The target was a DUF4176 domain-containing protein from Bacillota, possibly a single domain of the full protein. Its site was a helix near the C-terminus and the loop that follows, where hydrophobic side chains lay among lysines.

Target sequence: MEDFLPIGSVVLLKNANKKLMIYGRKQLQADTGRLWDYVGCLYPEGNISADYTYMFNHLDIAEVIFTGFKNEEEEKFQILLKSIVQKKPEESNG

The binder was a nanobody, numbered here sequentially along its chain, and it began as: QVQLVESGGGLVQAGGSLRLSCAASGSIPEHNVMGWYRQAPGKQRELVAAINILGETLYADSVKGRFTLSRDNAKNTVYLQMNSLKPEDTAVYYCNVFSFEDYWGQGTQVTVSS

Predicted starting complex, target first:
């Protein structure tokens, strides 16, 4: 039941040659309101500017190059992250 | 500020069962994880089980298959069904609510005699 890669993980997306490092999870894209599984920056450059910030989902990952650090704190945070879902219907549905 | 009220602890023979309850009140964040930790004398507090608002769970390896955690979101209450209890399950059990910060109950004693 491990659904999310830890922060610090390094991945290649499908149809891409540039590695990304994951530094955010379950975050909304400001202009669309879309919820993404991951936020990544360029590897090894890091978070050099907002122009090189990439939002993607787990299914977009072709390869996991490195899996980040995972301990009990991360395991507990994982189940919190799983409860954060896309809110499309505003009215009823929890 | 979150208040936690635990109940259901006590003395039980090995192989027996107990059900712990924890009701949370106050300013509970919308996205939260509730669960149980335990601490035996001279040992560090350890996670027993945790559950999110969608019912997804995490269990310590030592309790998998014996303990079941469930929650009632309308009452902000979690229930830990503890079956096949062993003397090594003896500890103070603490209710926990987590959403970026941890909130703790006062603890309830569980004692499993052989």

Every structure and every effect on binding described here was computed, and none was measured.

In the starting model, the binder's CDR3 laid F98 and F100 against the target's F77 and L80, while its Y37, N96 and D102 made polar contacts with the target's K76. CDR2 ran along the target's E75, I79, K82 and S83, and CDR1 stretched from I79 to K87. Each candidate was made from the best design so far, the parent, and compared with it.

We began with L54G, and the predicted effect was neutral. In the binder's CDR2, L54 had rested against the target's S83, whereas glycine made no lasting contact. A leucine lying on a small polar residue probably contributed little. The starting design remained the parent.

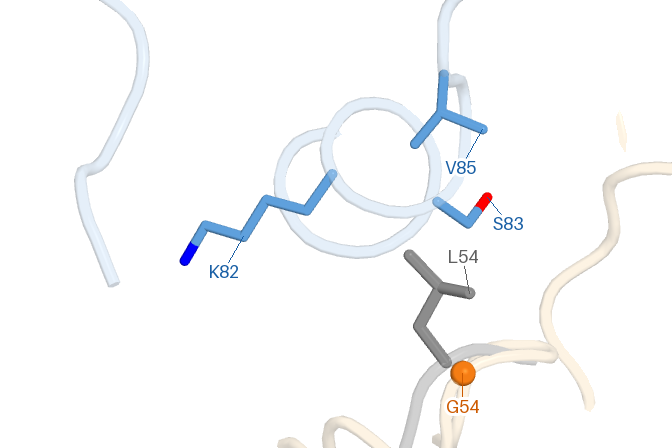
L54G near the target's K82, S83 and V85, with the old side chain in gray, the new one in orange and target residues in blue. Here and below, any dashes link polar atoms that lie close in one sampled model; the text counts only contacts that most of the models share.

For V33Q/T57F, the predicted effect was strongly negative. The binder's V33, in CDR1, had sat against the target's I79 and L80, and its T57, in CDR2, had only grazed I79. The candidate could not be placed reliably on the target. A longer, polar glutamine may have suited that hydrophobic patch poorly, but the phenylalanine could also have been responsible.

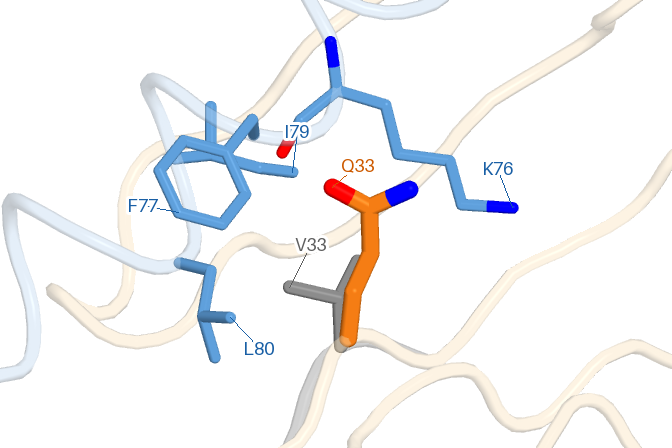
V33Q laid onto the parent's pose, with the target's K76, F77, I79 and L80.

F98V also had a strongly negative predicted effect. The binder's F98 had spanned the target's K76, F77 and L80, and with valine there, no dependable binding arrangement emerged. Valine was presumably too short to cover the surface that the ring had reached.

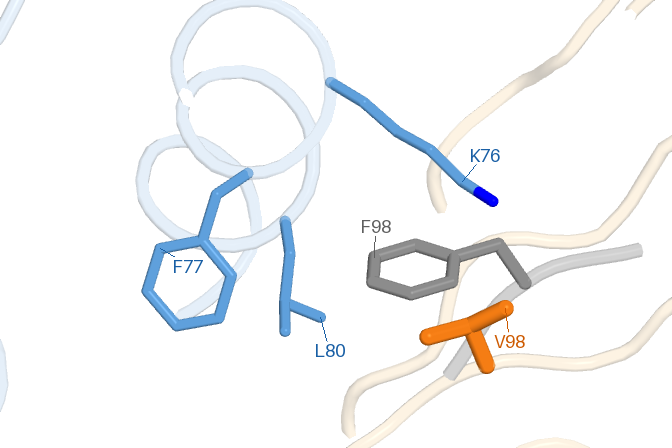
F98V with the target's K76, F77 and L80.

With F98L/F100Y, the predicted effect was about nil. In CDR3, L98 kept contact with the target's K76 but gave up F77 and L80, while Y100 only brushed F77. The binder's Y37 settled more closely against K76. Leucine's greater reach may have made it more tolerable than valine, though the tyrosine could have masked a cost. The parent stayed.

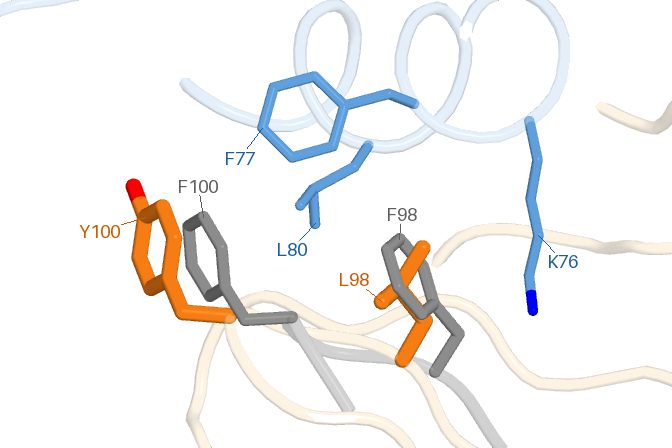
F98L/F100Y beside the target's K76, F77 and L80.

Next came D102A, whose predicted effect was sharply negative. The binder's D102, in CDR3, had formed a salt bridge with the target's K76. Alanine removed that charge, and the modelled complex became uncertain. A lysine surrounded by binder residues has less access to water, so it probably needed this acidic partner.

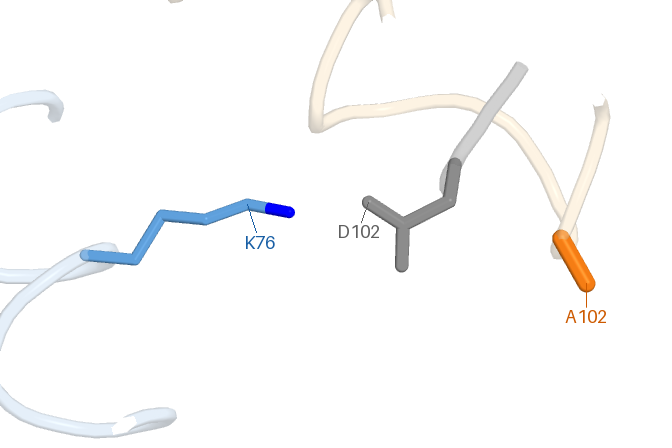
D102A superimposed on the parent's pose, with the target's K76.

F100Y on its own gave a positive predicted effect. The binder's phenylalanine had touched the target's F77 and L80, and the tyrosine kept F77. The contacts did not explain the gain, although a hydroxyl may be comfortable on a ring partly exposed to water. This result also hinted that F98L had carried a cost earlier. F100Y became the parent.

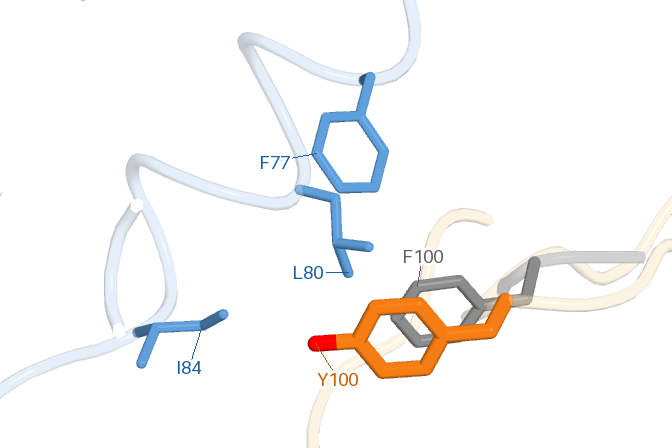
F100Y with the target's F77, L80 and I84.

The predicted effect of E30L/H31I, both in CDR1, was neutral. The binder's E30 lost its salt bridge with the target's K87. H31 had hydrogen-bonded to the backbone of the target's S83 and leaned on I84, whereas I31 met L80 instead. Either those polar contacts at the edge were worth little or the new hydrophobic one made up for them. Neither mutation was kept.

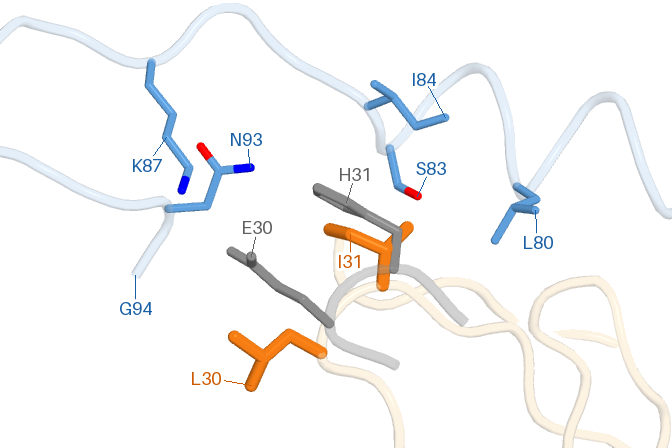
E30L/H31I with the target's L80, S83, I84, K87, N93 and G94.

When N52V was tried, the predicted effect was strongly negative. The binder's N52, in CDR2, had nestled against the target's I79 and S83 and hydrogen-bonded to the backbone of I79. The valine candidate found no convincing placement. Valine's side chain cannot make that bond, which may have helped fix CDR2 along the helix.

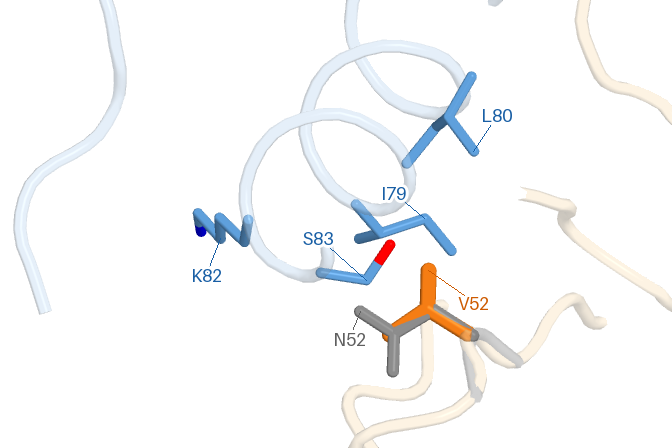
N52V laid onto the parent's pose, with the target's I79, L80, K82 and S83.

V33Y/N96D likewise produced a large negative predicted effect. In the parent, the binder's V33 touched the target's K76, I79 and L80, and its N96, in CDR3, hydrogen-bonded to K76. The new complex was too uncertain to read. Aspartate seemed a reasonable neighbor for lysine, so crowding by the tyrosine was the likelier explanation, though this pair could not establish it.

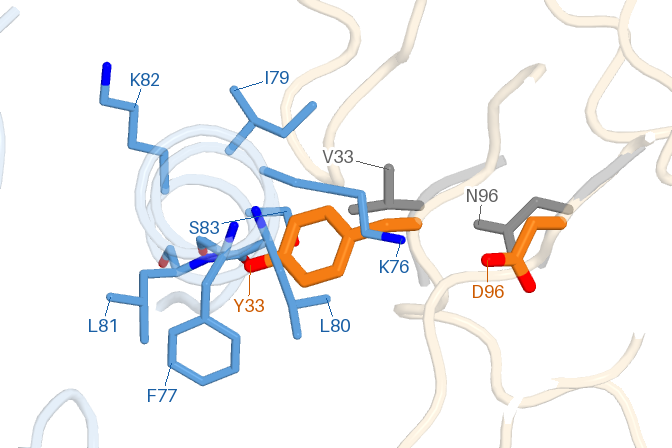
V33Y/N96D overlaid on the parent's pose, with the target's K76, F77 and I79 through S83.

For L58S, the predicted effect was negative. The binder's L58, in CDR2, had lain against the target's E75, while serine touched I79 instead. Contacts from the binder's L47 to the target's E72 and from its E56 to K82 also disappeared. Leucine's bulk may have supported this whole flank of the interface, and the parent retained it.

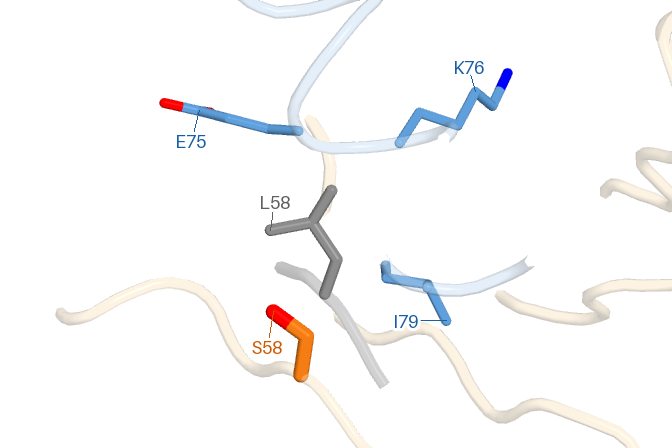
L58S with the target's E75, K76 and I79.

E56D/F98Y had a positive predicted effect. In CDR2, the binder's E56 had rested on the target's K82, and the shorter aspartate only skimmed I79 and K82. In CDR3, Y98 preserved the ring's contacts with the target's K76 and F77, though not L80. These contacts offered no clear reason for the gain, and neither mutation could yet take the credit. Both joined F100Y in the new parent.

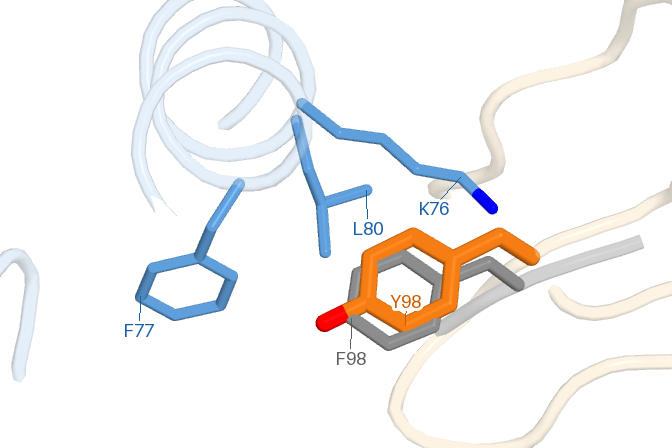
F98Y with the target's K76, F77 and L80.

D56N followed, with essentially no predicted effect. Where the binder's aspartate had made glancing contact, asparagine lay against the target's K82, and the binder's Y37 drew closer to K76. A negative charge at position 56 therefore seemed unnecessary, despite the nearby lysine. The parent kept D56.

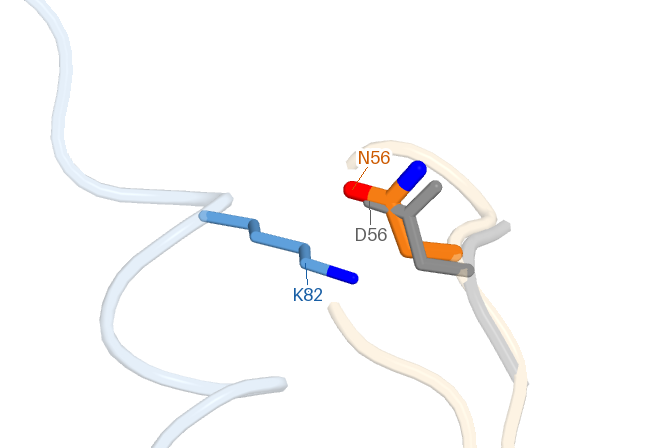
D56N beside the target's K82.

With A50L, the predicted effect was positive. The binder's A50, at the start of CDR2, had scarcely reached the target's I79, but leucine extended to K76. The binder's D56 also gained contact with the target's K82, while its L47 lost E72. Lysine has a long hydrocarbon stem beneath its charge, and leucine plausibly filled spare room beside it. A50L was carried into the parent.

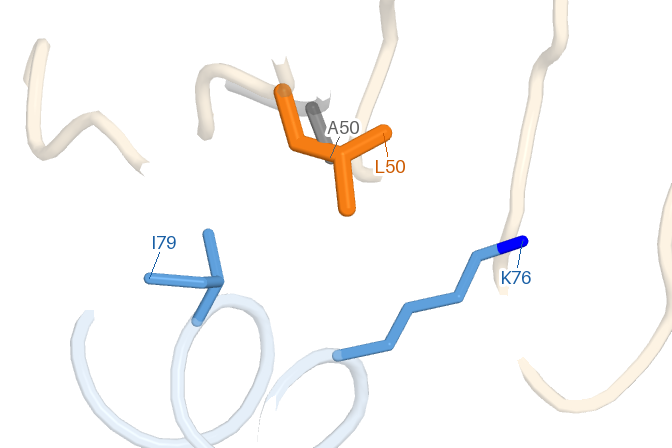
A50L with the target's K76 and I79.

The pair V33I/I51F had a strongly negative predicted effect. The binder's V33 had fitted against the target's I79 and L80, while its I51, in CDR2, had been only marginally in touch with I79. No trustworthy complex was obtained. Every larger residue tried at position 33 had now accompanied a steep decline, suggesting a tight space. Each came with a second mutation, however, and here F51 might have disturbed the nanobody's own core.

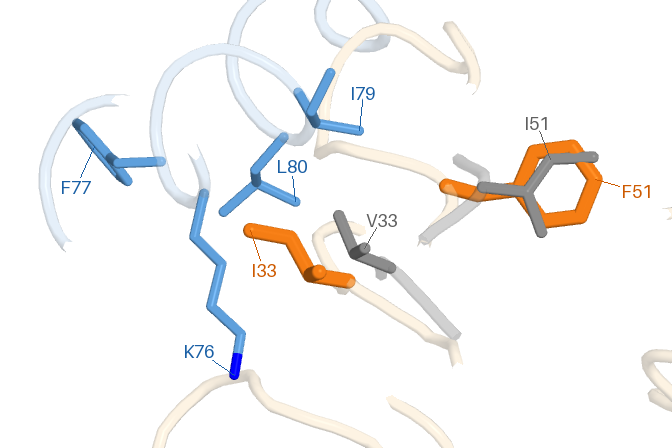
V33I/I51F laid onto the parent's pose, with the target's K76, F77, I79 and L80.

H31E left the predicted binding about unchanged. The binder's histidine had leaned on the target's I84, whereas glutamate made only faint contact with L80, S83, I84 and K87 and formed no salt bridge. Together with the earlier isoleucine, this suggested a permissive position in CDR1. The parent kept histidine.

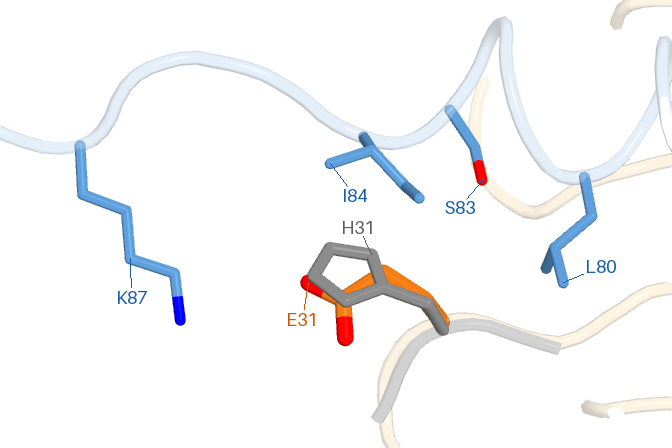
H31E with the target's L80, S83, I84 and K87.

For I53V/N96D, the predicted effect was again neutral. In CDR2, the shorter V53 drew back from the target's S83, and in CDR3, D96 turned a hydrogen bond with the target's K76 into a salt bridge. With the binder's D102 already paired to that lysine, another charge may have added little, or the mutations may have offset each other. Neither was adopted, but the tolerance of D96 here pointed further toward V33Y as the earlier problem.

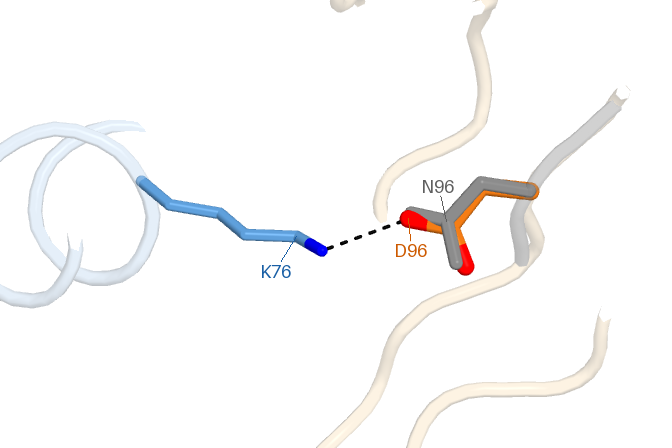
N96D beside the target's K76.

The predicted effect of I53Y/Y98W was strongly negative. The binder's Y53 made weaker contact with the target's S83 than isoleucine had, while W98 touched K76, F77 and L80, just as Y98 did in this parent. The contacts did not account for so large a decline. Either bulky ring might have strained the fit, and both were discarded.

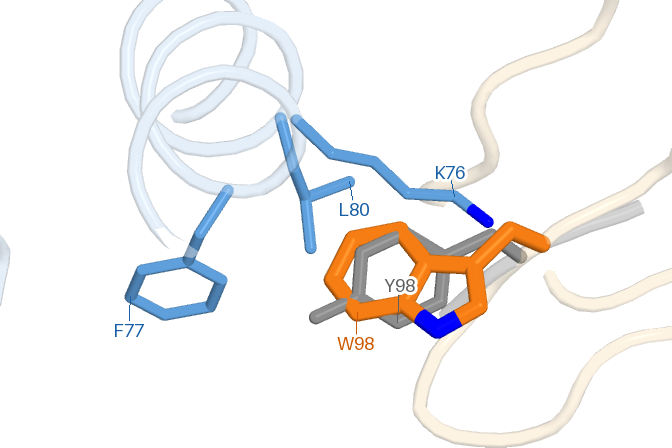
Y98W with the target's K76, F77 and L80.

Restoring phenylalanine with Y98F gave a negative predicted effect. The binder's F98 still met the target's K76, F77 and L80, but the neighboring Y100 lost L80. This isolated the hydroxyl at position 98 as helpful in this parent, perhaps through how it positioned CDR3. It also suggested that F98Y had contributed to the gain from E56D/F98Y. Tyrosine stayed.

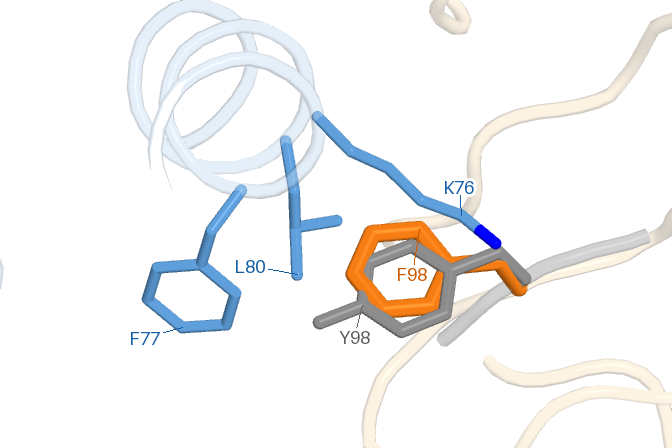
Y98F with the target's K76, F77 and L80.

The best design overall carried A50L/E56D/F98Y/F100Y. Its predicted improvement over the start was large, although confidence in the modelled interface was only moderate.

Final sequence: QVQLVESGGGLVQAGGSLRLSCAASGSIPEHNVMGWYRQAPGKQRELVALINILGDTLYADSVKGRFTLSRDNAKNTVYLQMNSLKPEDTAVYYCNVYSYEDYWGQGTQVTVSS

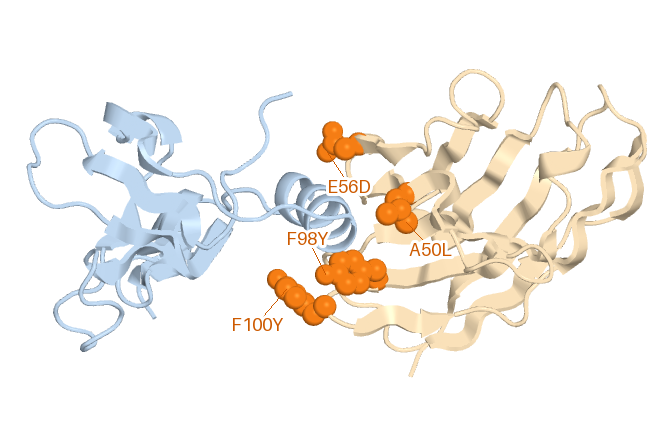
The whole final complex, with the target in pale blue, the binder in pale orange and the side chains that differ from the start as orange spheres.

So what did this target want from a binder? Above all, the predictions favored a close fit around the target's K76, with an acid at binder position 102, hydrogen-bonding partners at 37 and 96, and leucine at 50 alongside. Over the target's F77 and L80, they favored aromatic rings at binder positions 98 and 100, with tyrosine ahead of phenylalanine at both. Along the target's I79, they favored the binder's N52 for its bond to the backbone, L58 for its bulk and, less certainly, a compact valine at 33.

Binder positions 30, 31, 54 and 56 appeared more forgiving, and charge pairing with the target's K82 or K87 seemed dispensable. The predictions argued against removing the charge of D102 or the amide of N52, and against shrinking position 98 to valine or 58 to serine. They also discouraged extra bulk at 33, tryptophan at 98 and aromatic rings at 51, 53 or 57, though those warnings came only from paired mutations.